# A nanobody on the helical face of a DUF1311 protein

An arginine stood at one end of our site, a positive charge beyond a helical stretch rich in alanines and acidic residues. It belonged to the target, a DUF1311 domain-containing protein from Salipiger sp. IMCC34102.

The target sequence: MVTSAAAQEVACSDPQTQTDMNICAAEAAARADDLLNAEWRVTQSFAKARGLGEVLLEAQRAWLGFRDAQCAAEAARYDGGSLQPLVHANCIERLTLRRTDDLRQFREP

The starting nanobody, our binder: QVQLQESGGGLVQAGGSLRLSCAVSGIDFSTQAFYWYRQAPGKQRELVAIILSQGIAAYADSAKGRFTISRDNTKNTVYLQMDNLKPEDTAVYYCNARYDGDSYWGQGTQVTVSS

Modelled complex:
Amino acid sequence: MVTSAAAQEVACSDPQTQTDMNICAAEAAARADDLLNAEWRVTQSFAKARGLGEVLLEAQRAWLGFRDAQCAAEAARYDGGSLQPLVHANCIERLTLRRTDDLRQFREP
Amino acid sequence: QVQLQESGGGLVQAGGSLRLSCAVSGIDFSTQAFYWYRQAPGKQRELVAIILSQGIAAYADSAKGRFTISRDNTKNTVYLQMDNLKPEDTAVYYCNARYDGDSYWGQGTQVTVSS
């Protein structure tokens, strides 16, 4: 039985500490990944039905490699600092939301 | 069907260590973020740690410096290494994933830290 019991959540509209900011950025990146994965399932199915499955899959694999490398590079500018995990997660969220929109647009006439 | 199953809980002395595991099935493990939560008797369930698909982790203050979340994509398993345990860490520990807008929870594993 799943309860929707109130879990103690960090207030992400106004995080009070660096710890809370890092949690909120990680949450936002995770949410962006969930949105991308949901969109990918729809767009991949669309592409397969049109003989475009392999081409789009190759694009997605290349994009994933780009996202991870770009965000590692952006975070590396803050190496050794408390901002590094925040910058990393913010970059992941930003690029992932952008890709989700691109995939949605792939399905448009 | 998304399934999460925690293990590795038990009774341990203060100052001791435990490693929790969460076996995951029914989802593409490598693309998902995972969470550890805990709930002490009479308290709200609280976040302990997050791990993103590429391995970036974030920790609540209660866990920072003592707990380490990790993942093994070849075993579809998430871990929580808990060191320097304190009686206030006594709780049921839950693994959590979000998939397609829904939240999925394991049954939990009890951790009891004696003073």

Every structure and outcome here was computed by modelling the complexes and comparing them, and none was measured. Numbering runs sequentially along each chain, without an antibody scheme. Each round made replacements in the parent sequence, the best design up to that point.

## The binding loops and their helices

Round 1 tried p.Asp28Ile + p.Ile56Phe. The binder's Asp28, in CDR1, had no stable contact, while Ile56, in CDR2, rested against target His88. The predicted verdict was reduced binding. Ile28 found no partner, and Phe56 reached target Pro85 as well as His88. The contacts did not explain the decline.

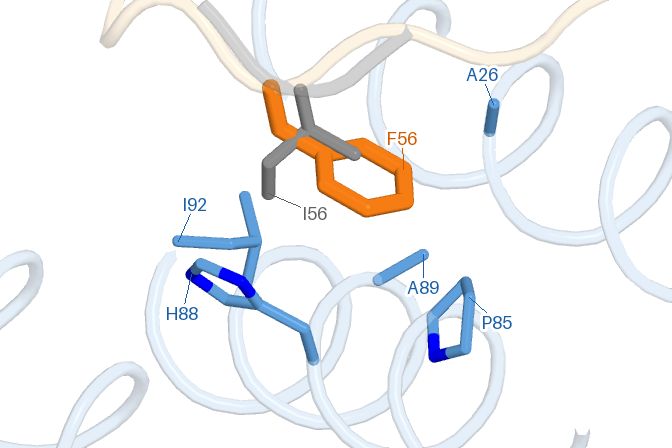
Here p.Ile56Phe is shown by target Pro85 and His88, with the old side chain gray, the new one orange and target residues blue. Throughout, dashed lines are the polar contacts of just the one model drawn; a bond that most other predictions lack is treated as absent in the text.

Round 2 brought p.Ser53Gly + p.Tyr99Gln. Ser53, in CDR2, hydrogen-bonded to target Asp33, and Tyr99, in CDR3, lay against target Arg41. The pair made predicted binding weaker. Gly53 lost its partner, Gln99 only grazed target Asp34, and the binder's backbone bonds from Thr31 to Asn37 and Gly101 to Asp34 disappeared. That thinner polar network probably accounted for the loss.

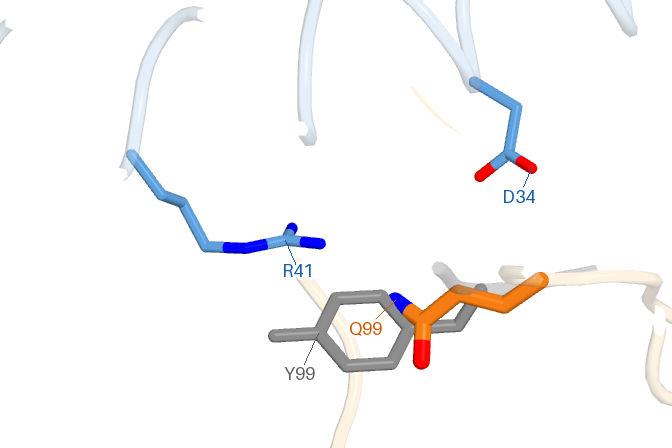
The replacement p.Tyr99Gln appears with target Asp34 and Arg41.

Round 3 combined p.Tyr35Phe + p.Ile56Leu. Tyr35, in CDR1, leaned on target Glu27 and hydrogen-bonded to it, while Ile56 touched His88. For this binder, the modelled association was favored over the parent's, and it became the parent sequence. Phe35 met target Ala30, and Leu56 covered His88 and Ala89. Better nonpolar fit apparently outweighed losing both the hydrogen bond and the salt bridge from binder Arg98 to Glu27, though neither replacement could claim sole credit.

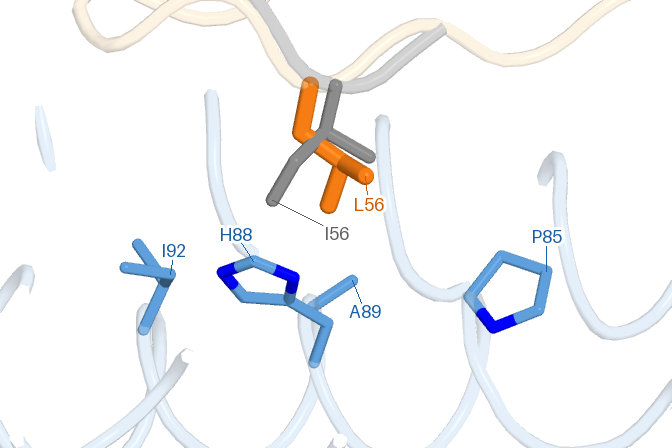
The replacement p.Ile56Leu is drawn with target Pro85, His88, Ala89 and Ile92.

## CDR3 and its surroundings

Round 4 tested p.Tyr59Val + p.Asp100Asn. Tyr59, in CDR2, brushed target Thr19 and Ile23. Asp100 formed a salt bridge with target Arg41 and a backbone bond with Asp34. Following these replacements, the nanobody was predicted to bind far more weakly. Asn100 kept the backbone bond but offered Arg41 only a neutral hydrogen bond, and binder Asp61 came near the like-charged target Asp20. Losing the ion pair was a plausible cause, although Val59, still marginal at the interface, might have disturbed the fold.

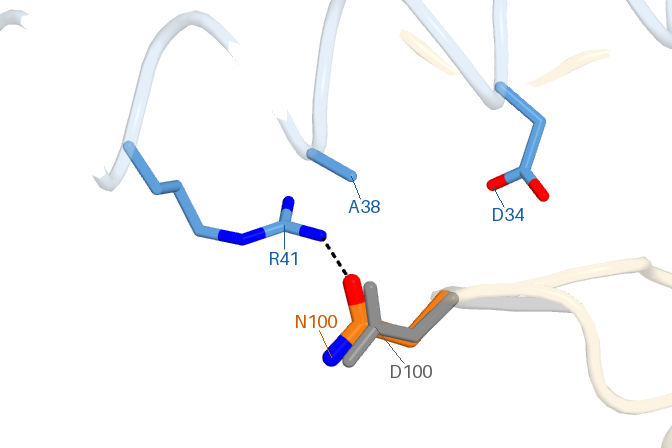
The view shows p.Asp100Asn with target Asp34, Ala38 and Arg41.

Round 5 made p.Tyr99Leu alone, replacing the ring that lay on target Arg41. My guess from the model was that it left binding about unchanged, so the parent stayed. Leu99 only skimmed Asp34 and Arg41, suggesting that the ring contributed little. That cast some suspicion on Gly53 in round 2, though glutamine need not behave like leucine.

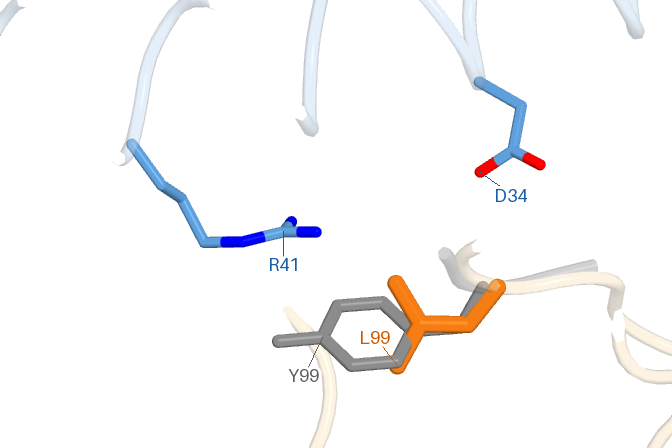
The replacement p.Tyr99Leu is seen with target Asp34 and Arg41.

Round 6 paired p.Ser53Leu + p.Gly101Gln. Ser53 hydrogen-bonded to target Asp33, and the backbone of Gly101, in CDR3, to Asp34. Against the target, this form performed far worse than the parent in the prediction. No reliable binding arrangement emerged. Leucine lacks serine's hydroxyl, and glutamine cannot adopt all of glycine's backbone shapes, so either could have been responsible.

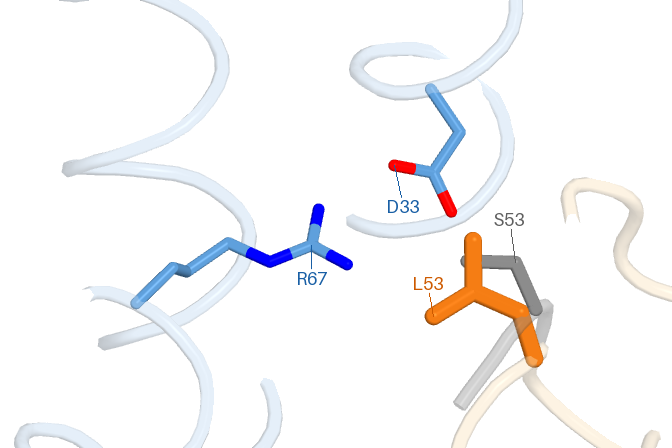
Target Asp33 and Arg67 accompany p.Ser53Leu.

## CDR2 and the alanine patch

Round 7 introduced p.Ile50Phe + p.Leu52Met, both in CDR2. Ile50 sat on target Ala26 and Glu27, and Leu52 on Ala29 and Ala30. The computed verdict was sharply reduced binding. The model could not place the nanobody with confidence. Both newcomers were hydrophobic, so I suspected shape: alanines allow a close approach that a ring or longer chain might obstruct.

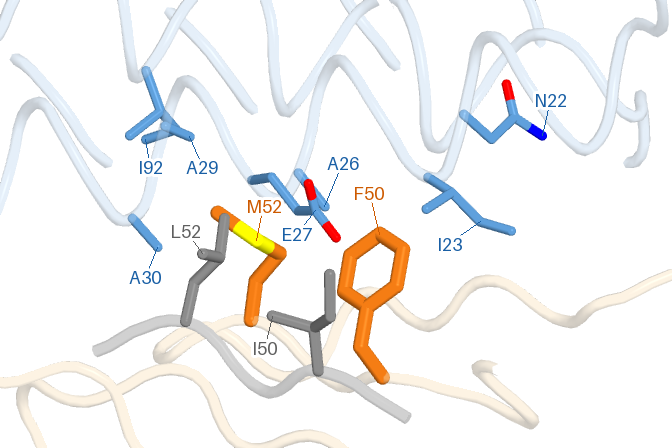
The pair p.Ile50Phe + p.Leu52Met is shown with target Ile23, Ala26, Glu27, Ala29 and Ala30.

Round 8 tried p.Leu52Asn + p.Leu56Ile. These leucines covered target Ala29 and Ala30, and His88 and Ala89, respectively. The replacements made expected binding much weaker. The docking was uncertain, leaving no contacts to read. Isoleucine had been tolerated at 56 in the starting design, which pointed toward Asn52, a polar amide facing methyl groups.

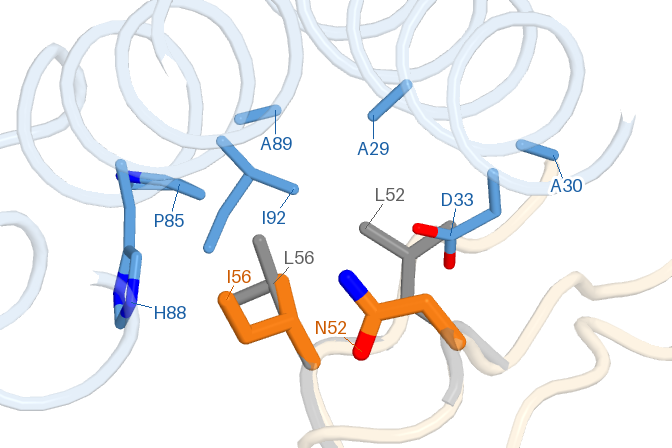
The p.Leu52Asn + p.Leu56Ile variant is overlaid on the parent's pose near target Ala29, Ala30, His88 and Ala89.

Round 9 examined p.Ile50Glu + p.Gln54His. Ile50 lay on target Ala26 and Glu27, while Gln54, in CDR2, touched Asp68 and Ile92. The predicted association was strongly disfavored relative to the parent's. No dependable complex formed in the model. Glu50 would have brought negative charge beside Glu27, a likely penalty, but the effect of His54 could not be separated.

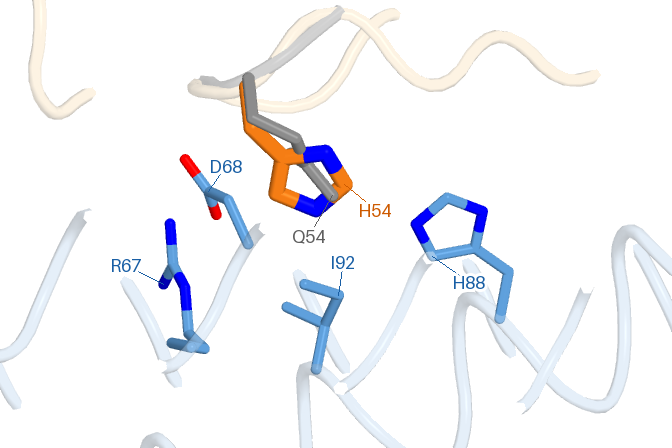
The replacement p.Gln54His is superimposed on the parent's pose by target Arg67, Asp68, His88 and Ile92.

Round 10 combined p.Leu52Tyr + p.Tyr59Leu. Leu52 covered target Ala29 and Ala30, whereas Tyr59 made only glancing contact with Thr19 and Ile23. Following these replacements, the binder was expected to bind far more weakly. Its position on the target was unresolved. Tyrosine may have been too bulky for the alanine patch, or losing the ring at 59 may have mattered.

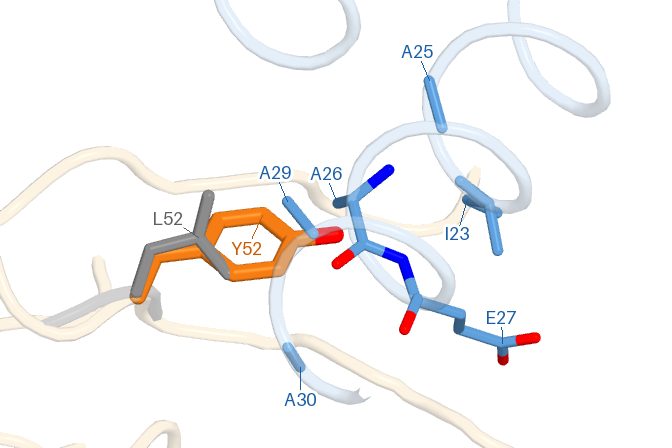
The replacement p.Leu52Tyr is laid onto the parent's pose beside target Ala26, Ala29 and Ala30.

Round 11 made p.Ala58Val, at a CDR2 position that touched target Ile23. My reading of the prediction was that it strengthened binding, and it was carried forward. Val58 reached target Asn22 and Ala26 while keeping Ile23. Its extra methyl groups presumably filled space that alanine had left empty.

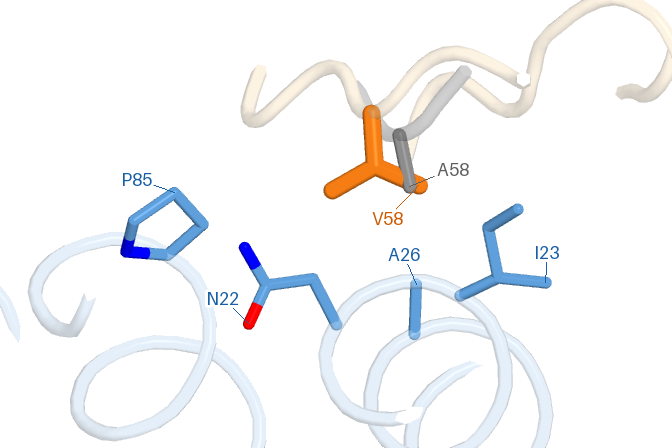
The replacement p.Ala58Val appears with target Asn22, Ile23, Ala26 and Pro85.

## The polar edge and the central face

Round 12 tested p.Gln32Ser + p.Arg98Thr. Gln32, in CDR1, scarcely reached target Asn37, and Arg98, in CDR3, scarcely reached Asp34. Against the target, this form was computed to perform better than the parent, and succeeded it. Ser32 hydrogen-bonded to Asn37, and Thr98 settled against Asp34. The binder's unchanged Asp28 now touched Asn37 and formed a salt bridge with Arg41. Together, the shorter side chains seemed to let the loops sit closer.

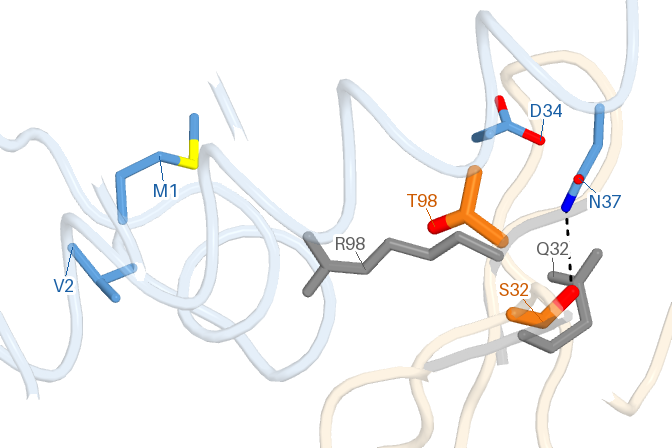
The pair p.Gln32Ser + p.Arg98Thr is drawn with target Asp34 and Asn37.

Round 13 isolated p.Leu52Tyr, with the leucine now spanning target Ala26, Ala29 and Ala30. The model's verdict was greatly reduced binding. Tyr52 met target Ile92 instead, the nanobody shifted, and binder Asp28, Thr31 and Ser32 lost their hold on Asn37. The ring apparently could not fit over the alanines, which could also explain round 10.

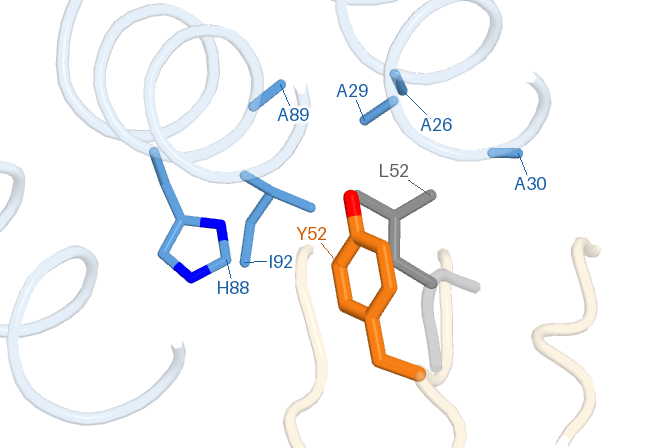
The replacement p.Leu52Tyr is shown with target Ala26, Ala29, Ala30 and Ile92.

Round 14 brought p.Asp28Ser + p.Gln54Tyr. Asp28 touched target Asn37 and paired with Arg41. Gln54 lay against Asp68 and Ile92 and hydrogen-bonded to His88. The replacements made modelled binding weaker. Ser28 had no lasting contact, and Tyr54 rested on His88 and Ile92 without the hydrogen bond or the Asp68 contact. Losses at either position could have explained the result.

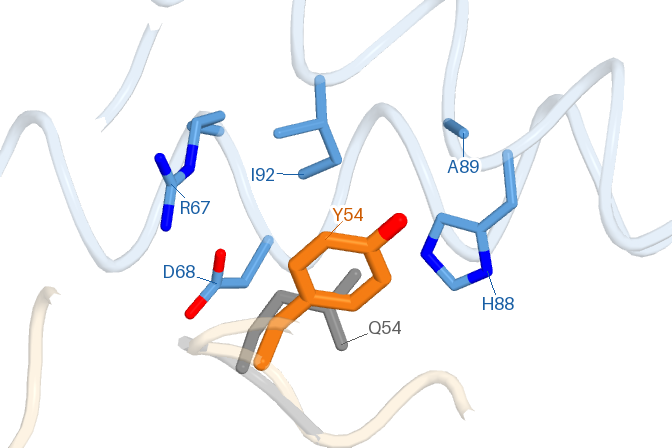
Target Arg67, Asp68, His88 and Ile92 are drawn around p.Gln54Tyr.

Round 15 paired p.Phe35Tyr + p.Leu52Tyr. Phe35 lay on target Glu27 and Ala30, and Leu52 on the alanine patch. For this binder, the computed association was heavily disfavored relative to the parent's. No trustworthy placement was found. Tyr52 alone had sufficed for a large decline, so we learned only that restoring the hydroxyl at 35 did not rescue it.

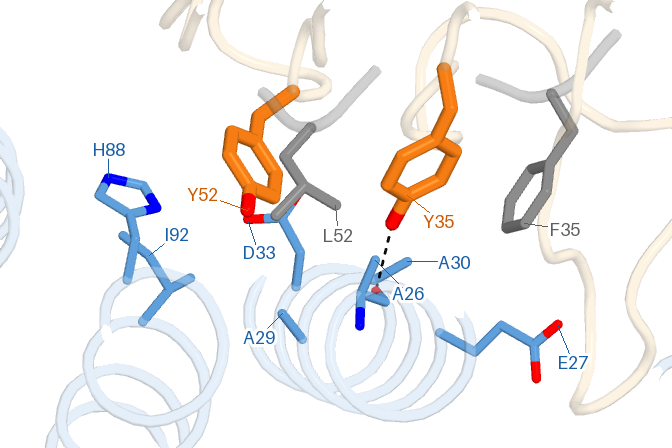
The pair p.Phe35Tyr + p.Leu52Tyr appears with target Ala26, Glu27, Ala29 and Ala30.

Round 16 made p.Tyr59Phe, where the tyrosine brushed target Thr19 and Ile23. Following this replacement, the nanobody was predicted to bind about as strongly as before, and the parent was retained. Phe59 made the same faint contacts, although binder Ile50 slipped off Ile23. The hydroxyl seemed dispensable, while the need for the ring remained open.

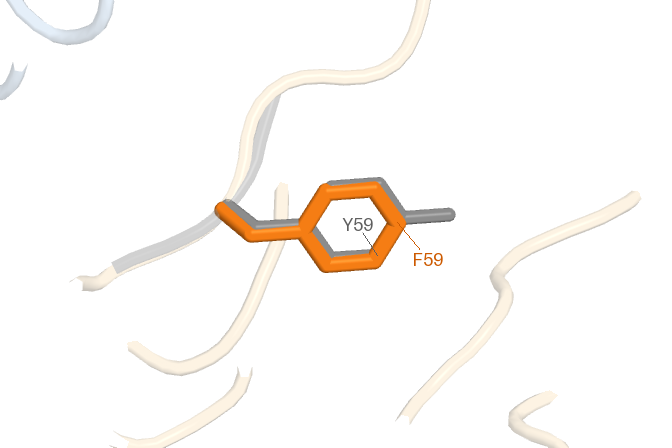
The replacement p.Tyr59Phe is shown with no target residue close enough to draw.

## What this surface asked of a binder

The best design came from round 12 and carried p.Gln32Ser + p.Tyr35Phe + p.Ile56Leu + p.Ala58Val + p.Arg98Thr. Its interface was modelled with confidence, and its predicted binding was far better than the starting design's.

Its sequence: QVQLQESGGGLVQAGGSLRLSCAVSGIDFSTSAFFWYRQAPGKQRELVAIILSQGLAVYADSAKGRFTISRDNTKNTVYLQMDNLKPEDTAVYYCNATYDGDSYWGQGTQVTVSS

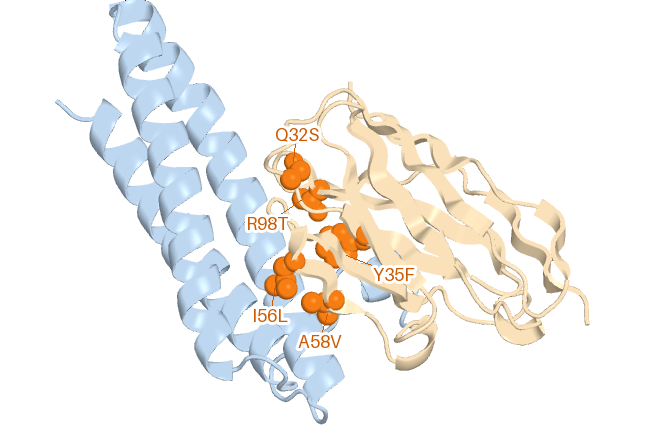
The final complex shows the target in pale blue, the binder in pale orange and the side chains changed from the start as orange spheres.

The predictions favored a closely fitted nonpolar center. Binder Phe35, Ile50, Leu52 and Val58 covered the target helix from Ile23 to Ala30, while Leu56 lay on Pro85, His88 and Ala89. The clearest single-position lessons were valine over alanine at 58 and leucine over tyrosine at 52.

Around that center, they favored compact polar partners: binder Thr31 and Ser32 for target Asn37, Ser53 for Asp33 and Arg67, Gln54 for His88, and Thr98 and the CDR3 backbone for Asp34. Acidic side chains at binder positions 28 and 100 met target Arg41, while framework Asp61 and Lys64 held Thr19 at the other end. Leucine was tolerated at 99, and phenylalanine at 59.

Above all, the predictions argued against a bulky ring at binder position 52. More tentatively, because these replacements came in pairs, they disfavored a ring or an acid at 50, a polar residue at 52, losing the serine at 53, and removing the negative charges that faced the target's arginine.